# Side chains at the interface of a minibinder and an acyltransferase

The starting design was a helical minibinder of 63 residues, set against an acyltransferase from Bacteroidota. All structures and effects described here are a model's predictions, plausible but never measured.

Target sequence, possibly one domain of the protein: MSNLSLKPGTSIRKFVDFFHFFYLSFANHVVSRIPSYFIRKVFYKYFYRMKIGKNTHLQMGIRVYAPWKIKIGSYCSIGHDCLLDGRRGISIGNNVDLAGHVQIFTLGHNLDDPGYKSEGSPVKIEDHASLFTGASILPGRTIAEGSVAALASVVTKDTEPWTIYAGNPAKKIRKRKIDHLTYLHNYRRFFH

Starting binder: MSELLRQAKLILTDEEFRLFMEAYEAGGGDPDRARAYARRNAPDEVMLRFVNHQLFAVFSREQ

In silico complex, binder last:
Amino acid sequence: MSNLSLKPGTSIRKFVDFFHFFYLSFANHVVSRIPSYFIRKVFYKYFYRMKIGKNTHLQMGIRVYAPWKIKIGSYCSIGHDCLLDGRRGISIGNNVDLAGHVQIFTLGHNLDDPGYKSEGSPVKIEDHASLFTGASILPGRTIAEGSVAALASVVTKDTEPWTIYAGNPAKKIRKRKIDHLTYLHNYRRFFH
Amino acid sequence: MSELLRQAKLILTDEEFRLFMEAYEAGGGDPDRARAYARRNAPDEVMLRFVNHQLFAVFSREQ
Repeated sequence: MSNLSLKPGTSIRKFVDFFHFFYLSFANHVVSRIPSYFIRKVFYKYFYRMKIGKNTHLQMGIRVYAPWKIKIGSYCSIGHDCLLDGRRGISIGNNVDLAGHVQIFTLGHNLDDPGYKSEGSPVKIEDHASLFTGASILPGRTIAEGSVAALASVVTKDTEPWTIYAGNPAKKIRKRKIDHLTYLHNYRRFFH
Repeated sequence: MSELLRQAKLILTDEEFRLFMEAYEAGGGDPDRARAYARRNAPDEVMLRFVNHQLFAVFSREQ
């Protein structure tokens, strides 16, 4: 595959960089401030090519990076002022709840690399997970089905299903007492 | 009740939340007083650590 990369400092490269910067800046400074869930979702889904399932709502103030690498399933709630850094990929399943100020990181730097090279890995958040206000997810973590990150937790390792984590770094506190989504009765009630 | 306190109630057990609210109120906006209360009144180190982390989270956002 031929690489049509633009050389640094060319007029064409400068124009492309400016457009890209403006495109992202418009999402994060204009779209995020629109007080309509529907209008914001239309912009994120169709203008920014973020994959967003049905009945998923994104609140105001969200910051996105590489939104075309972000997929959010159905019945999700993305709280106000969340940071969704999709530069290495974010996959969010169904019925996931992110409270306010949740931060998902997929890119960072290796301090032990002499070139200070950017490194990163995708984040996966499985169905029914709940991340509470101020929780942060480090690059490459899988947040397992039904797991919980408590207030202000910093998740540095993959979580276990249906398990509550808290602290910085987050540690397992306990298994959740409920496994309700294994019962069709609760599923039917939500639809009836 | 503030949204942060509601979230803490969802995460904590009834016993943990009782300690959390007692410490939160005893602190009167001072995180050090709240943590001191929790240390005097927690039944074990695991509960103390968890409750104190949630108190920290709430006070950090209320500042």

The binder sat on the target mainly through helices 1 and 4. In helix 1, Leu4 lay against target Thr133, and Leu10 against target Phe132. Binder Gln7 packed against target Phe132 and Leu151 and hydrogen-bonded to both the side chain and backbone of Thr133. Binder Ile11 met target Phe132 and Ala150, and its backbone hydrogen-bonded to target Arg174, which also formed a salt bridge with Glu16 of binder helix 2.

In helix 4, Phe50 covered the target's strand residues Ala166 and Ile173. Binder Gln54 and Ala57 rested on the target's loop residue Leu151, with Gln54 also hydrogen-bonding to its backbone. Binder His53 met target Gly167, and binder Arg61 met target His101.

Every substitution below was in the binder. Each variant was built from, and compared with, the best design so far, called the template.

## The polar contacts with target Arg174 and Leu151

Glu16→Tyr with Gln54→Tyr was predicted to make the design bind far worse. The model could no longer place the binder reliably. Tyrosine lacks the charge that paired Glu16 with target Arg174, and it is bulkier than the glutamine that reached the backbone of target Leu151. Either change could have been responsible, and neither was kept.

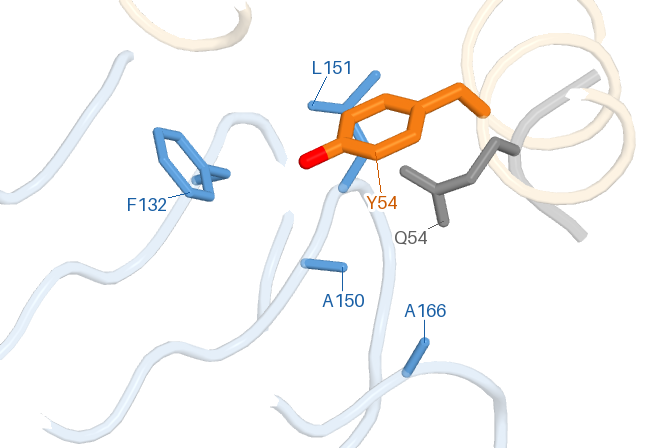
Gln54→Tyr near target Phe132, Ala150, Leu151 and Ala166, with the old side chain gray, the new one orange and target residues blue. The close-ups each come from a single predicted structure, whose polar contacts are dashed; a bond that most other predictions lack is treated as absent in the text.

The variant with Ala8→Ser and Glu16→Asp had a much looser predicted grip than the template. No dependable pose emerged. Ala8, in helix 1, had only grazed target Leu151. Aspartate keeps glutamate's charge but is one carbon shorter, so it may have struggled to reach target Arg174.

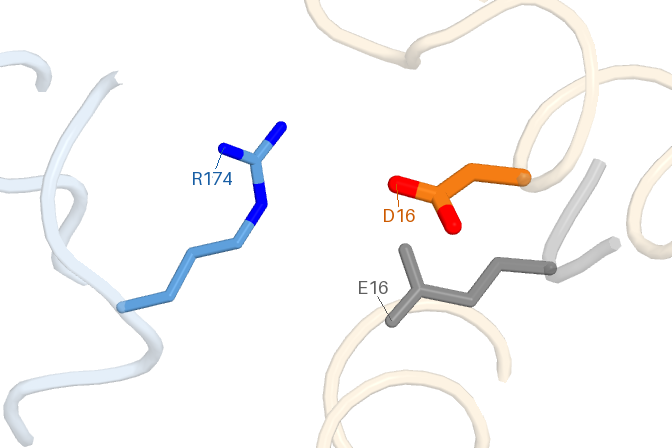
Glu16→Asp beside target Arg174.

Combining Ala8→Ser, Glu16→Asp and Gln54→Glu was expected to weaken binding greatly. The binder's position was again uncertain. Glutamate has glutamine's shape but normally cannot donate a hydrogen bond, and it would put a charge beside target Leu151. Because the other two substitutions had already fared badly without it, its own cost remained unknown.

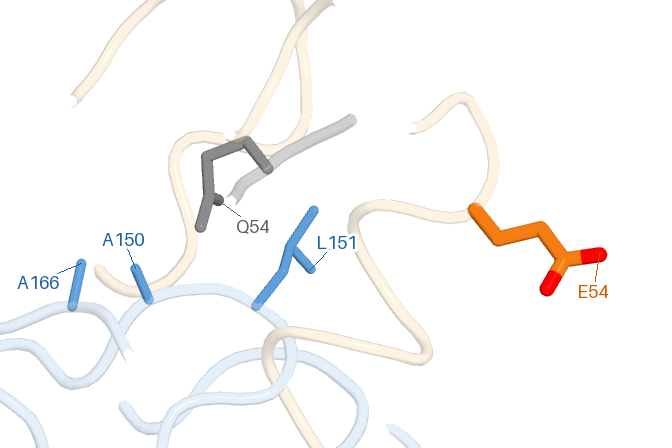
Gln54→Glu, overlaid on the template's pose, with target Ala150, Leu151 and Ala166.

## Around target Phe132, Thr133 and the nearby strands

Gln7→Met with Leu12→Phe made the modelled binding far worse. There was no trustworthy pose to inspect. Methionine could preserve packing but cannot replace the hydrogen bonds from Gln7 to target Thr133, a plausible source of the loss. Leu12, in a binder loop, had only brushed target Arg174.

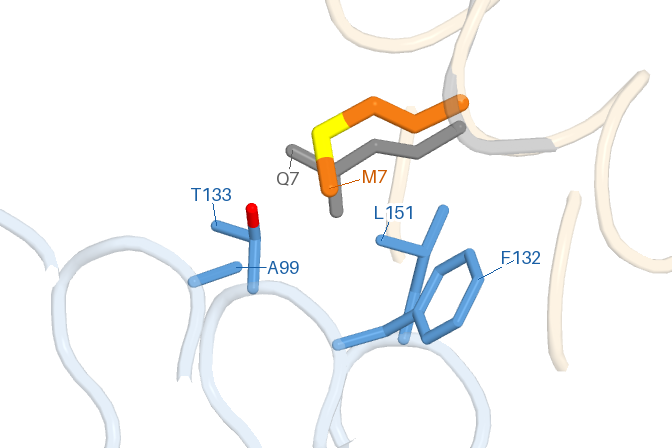
Gln7→Met among target Ala99, Phe132, Thr133 and Leu151.

With Leu12→Phe and Phe50→Trp, the computed grip was much looser. The model found no convincing arrangement. Tryptophan may have been too large for the place Phe50 occupied on target Ala166 and Ile173, although the loop substitution could equally have been at fault.

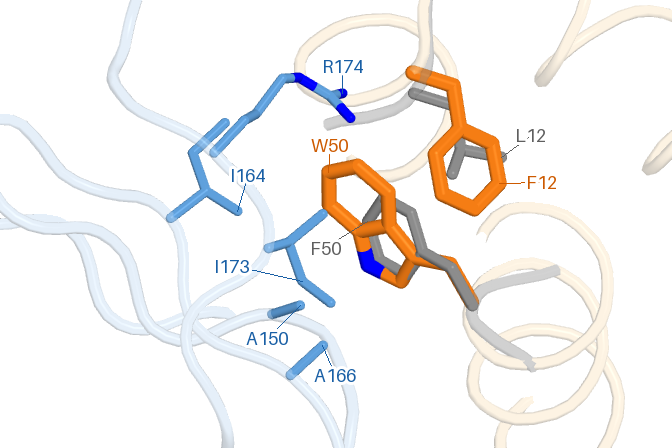
Phe50→Trp and Leu12→Phe, overlaid on the template's pose, with target Ile164, Ala166, Ile173 and Arg174.

Gln7→Tyr with Leu10→Tyr was expected to weaken binding sharply. Both original residues had packed against target Phe132, and two aromatic rings might have crowded it while disrupting the hydrogen bonds to target Thr133. The pose was too uncertain to confirm this.

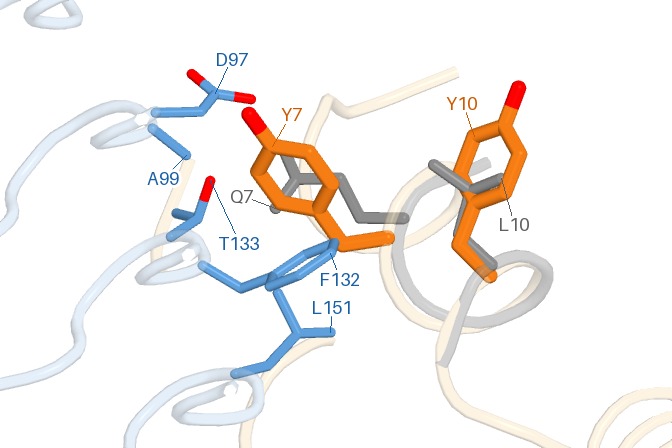
Gln7→Tyr and Leu10→Tyr, overlaid on the template's pose, with target Phe132, Thr133 and Leu151.

Ala8→Glu, Leu12→Val and Glu16→Lys together made the design bind far worse in the prediction. It had no well-defined placement. Lysine would face target Arg174 with a like charge, and glutamate would bring a charge near the hydrophobic target Leu151, so there was more than one likely cause.

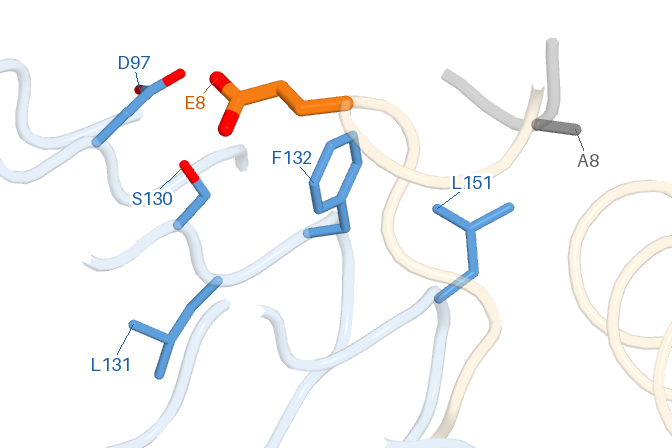
Ala8→Glu, overlaid on the template's pose, with target Asp97, Phe132 and Leu151.

The variant carrying Gln7→Phe, Phe50→Leu and Arg61→Thr was predicted to hold the target much more loosely. It removed the amide that bonded to target Thr133 and shrank the side chains facing target Ile173 and His101. Without a reliable pose, the contacts could not show which loss mattered.

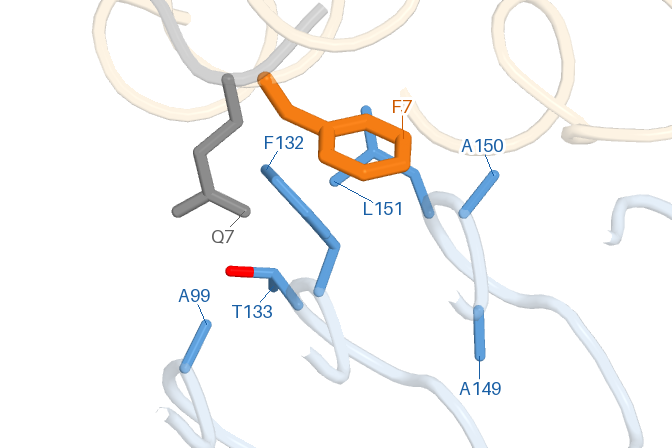
Gln7→Phe, overlaid on the template's pose, with target Phe132, Thr133 and Leu151.

Gln7→Phe with Ala8→Ile was expected to reduce binding greatly. The model could not settle on a placement. Both substitutions added hydrophobic bulk near target Leu151, which apparently did not make up for the hydrogen bonds of Gln7.

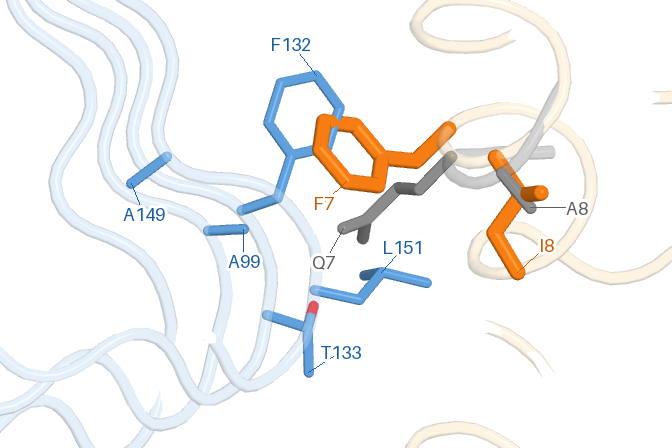
Gln7→Phe and Ala8→Ile, overlaid on the template's pose, with target Phe132, Thr133 and Leu151.

Leu4→Met with Leu12→Asn made predicted binding far worse. The pose became unreliable, which the modest original contacts, Leu4 on target Thr133 and Leu12 skimming target Arg174, did not readily explain. Leu12 may have supported the binder's own fold. The starting design remained the template.

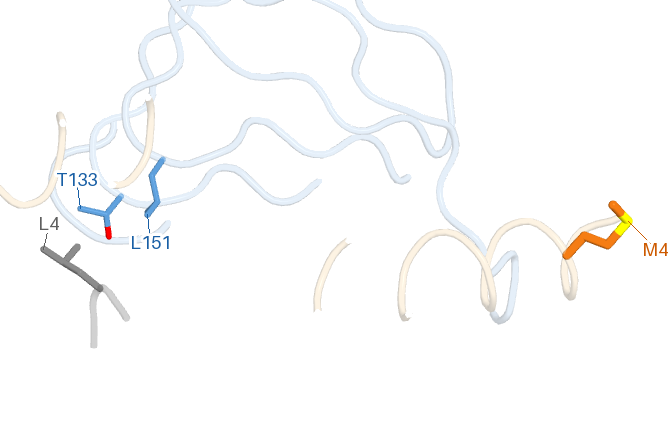
Leu4→Met, overlaid on the template's pose, with target Thr133 and Leu151.

## Binder helix 4 and positions away from the target

The variant with His53→Asn, Phe56→Lys and Arg61→Phe had a tighter predicted grip and became the template. Where Arg61 had packed only against target His101, Phe61 also covered target Thr133 and Gly134. A flat ring plausibly suits this patch, since glycine leaves the loop backbone accessible. Asn53 traded packing on target Gly167 for glancing contact with Leu151, Ala166 and Gly167, while position 56 had no steady target contact before or after. Phe61 offered the most visible explanation, but the gain belonged to the three together.

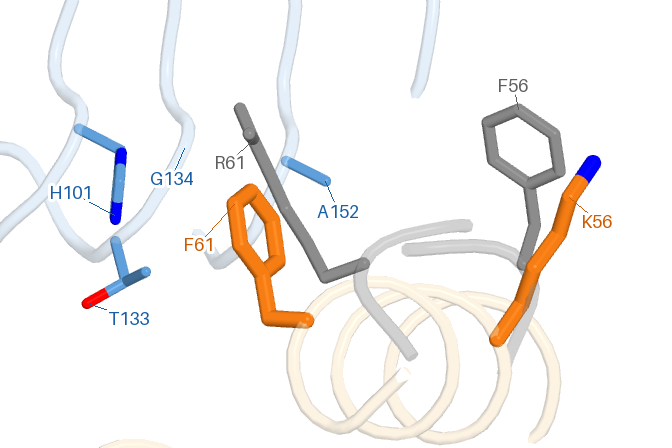
Arg61→Phe and Phe56→Lys with target His101, Thr133, Gly134 and Ala152.

Arg40→Glu with Asn52→Ala was expected to improve binding, and both were carried forward. Neither position, in helices 3 and 4 respectively, touched the target steadily in either design, so contacts did not explain the gain. Alanine favors helices more than asparagine does, and the charge reversal could have acted indirectly.

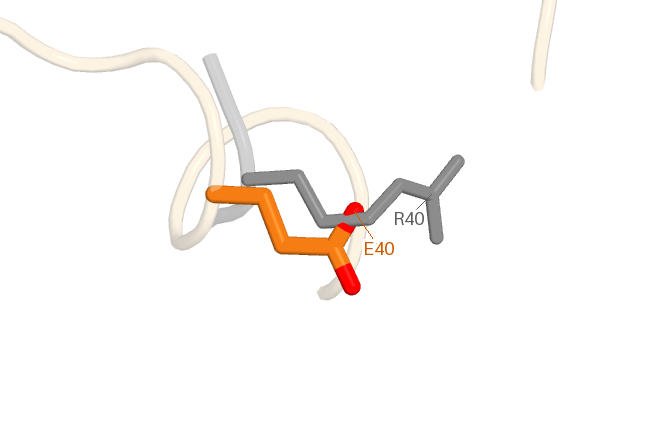
Arg40→Glu, with no target residue near enough to be drawn.

## The two sides of target Leu151

Gln7→Leu, Thr13→Gln and Gln54→Ile made the design bind far worse in the model. No credible pose remained. Binder loop residue Thr13 had only skimmed target Arg174, whereas the glutamines at 7 and 54 had hydrogen-bonded to target Thr133 and Leu151, respectively. Purely hydrocarbon side chains cannot make those bonds, which probably contributed.

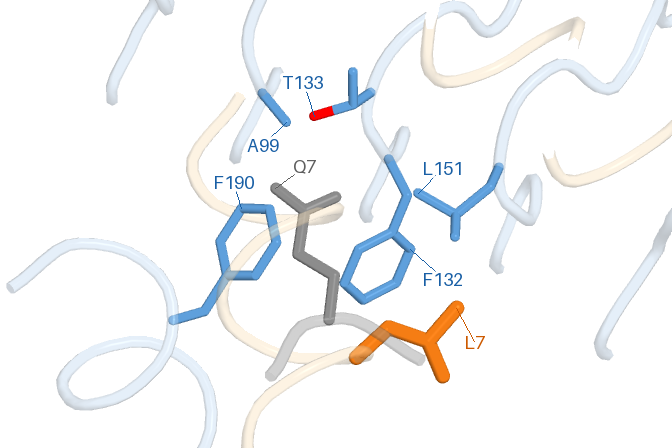
Gln7→Leu, overlaid on the template's pose, with target Phe132, Thr133 and Leu151.

With Ala8→Val and Ser60→Arg, the computed grip tightened, and this variant became the template. Val8 packed against target Leu151, which alanine had scarcely reached, while binder Gln7 lost its packing there but kept its hydrogen bonds. Arg60, in helix 4, brushed target Ala152, where serine had made no steady contact.

A small hydrophobic addition at position 8 may have filled a gap, though its effect was not separated from that of Arg60. The similar Ala8→Ile had been paired with the loss of Gln7, so its poor result was no verdict on that position.

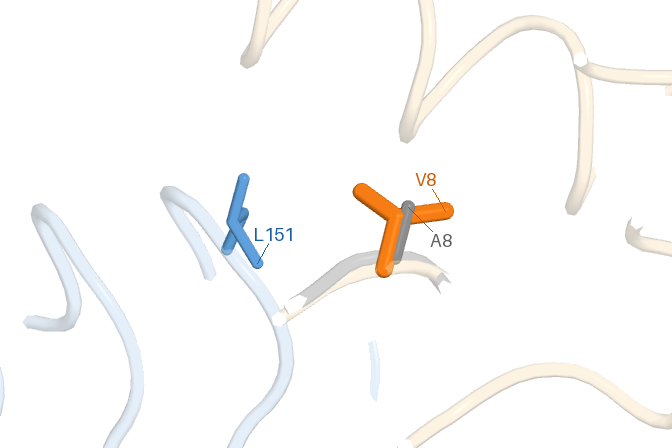
Ala8→Val beside target Leu151.

## The face of helix 4 near target Ala166 and Gly167

Phe50→Met with Gln54→Asn was expected to weaken binding severely, and the template stayed as it was. Met50 still packed against target Ile173 but no longer against Ala166. The shorter Asn54 lost the backbone hydrogen bond and hardly reached target Leu151. The salt bridge from binder Glu16 to target Arg174 also disappeared, suggesting that the changes in helix 4 had altered how the whole binder sat.

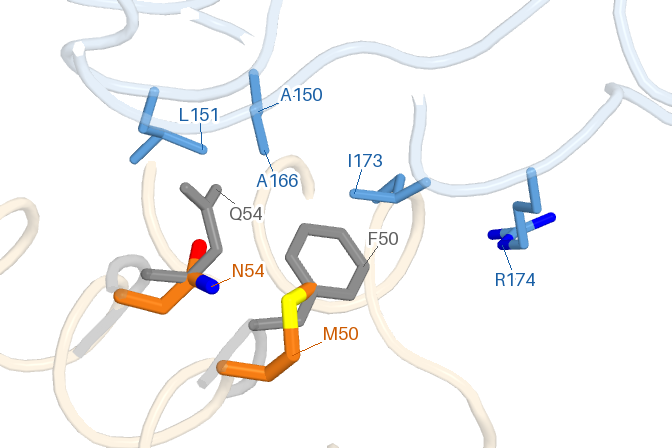
Phe50→Met and Gln54→Asn with target Leu151, Ala166, Ile173 and Arg174.

Leu12→Ile with Asn53→Gly made predicted binding far worse and was set aside. Both positions lost their light contacts with the target. Although binder Ile11 gained packing on target Ile164, the binder's Val8, Glu16 and Phe50 lost their interactions with target Leu151, Arg174 and Ala166, respectively. Glycine can destabilize a helix and isoleucine can reshape a loop, so either might have displaced these other residues.

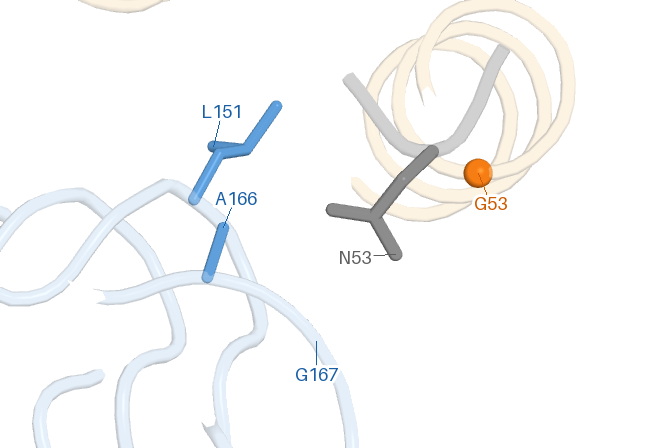
Asn53→Gly with target Leu151, Ala166 and Gly167.

The variant with Asn53→Glu, Gln54→Gly and Phe61→Thr had a much looser modelled grip and was not kept. Its placement could not be trusted. It introduced a charge near target Gly167, removed the side chain that bonded to target Leu151, and gave up the ring over target His101, Thr133 and Gly134. Any of these could have hurt.

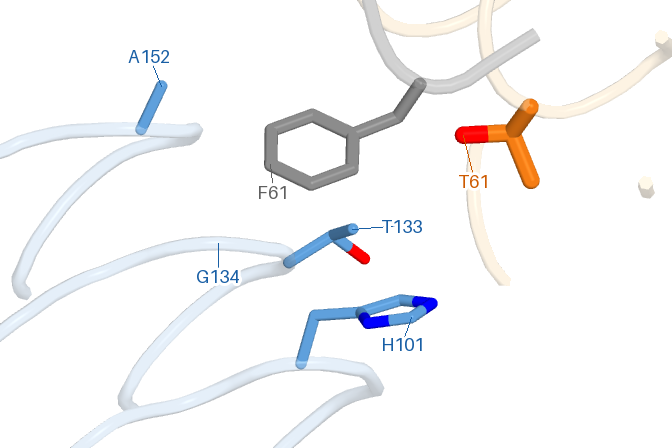
Phe61→Thr with target His101, Thr133, Gly134 and Ala152.

## The interface as a whole

The best design carried Ala8→Val, Arg40→Glu, Asn52→Ala, His53→Asn, Phe56→Lys, Ser60→Arg and Arg61→Phe. It was predicted to bind far better than the starting design, with a confidently modelled interface.

Final binder: MSELLRQVKLILTDEEFRLFMEAYEAGGGDPDRARAYARENAPDEVMLRFVANQLKAVFRFEQ

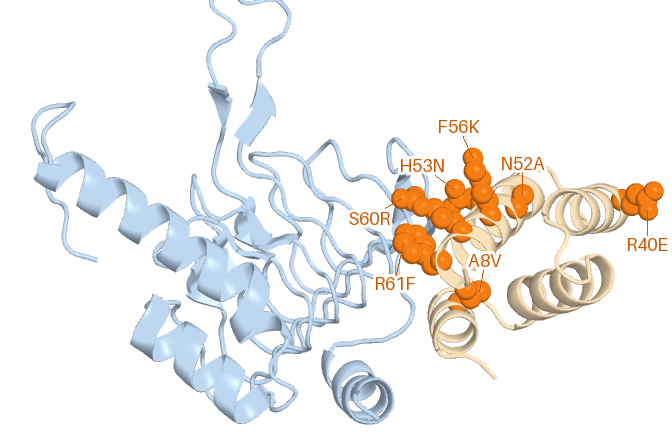
The final complex, with the target pale blue, the binder pale orange and the side chains that differ from the start as orange spheres.

For this target, the predictions favored a binder that kept its polar anchors: glutamine at 7 for target Thr133, glutamine at 54 for the backbone of target Leu151, and glutamate at 16 for target Arg174. Around them lay hydrophobic packing, with binder Leu4 on target Thr133, Leu10 and Ile11 on target Phe132, Ala57 on target Leu151, and Phe50 across target Ala166 and Ile173. Predicted gains accompanied a small branched side chain at 8, an aromatic ring at 61, and changes away from the interface.

The predictions disfavored variants that shortened the anchors, altered their charge or made them hydrophobic, as well as those that replaced binder Phe50 or Leu12 or put glycine in helix 4. Since substitutions always came in groups, these preferences were inferred from recurring patterns. The favored approach was to add packing beside the hydrogen bonds and salt bridge while leaving them intact.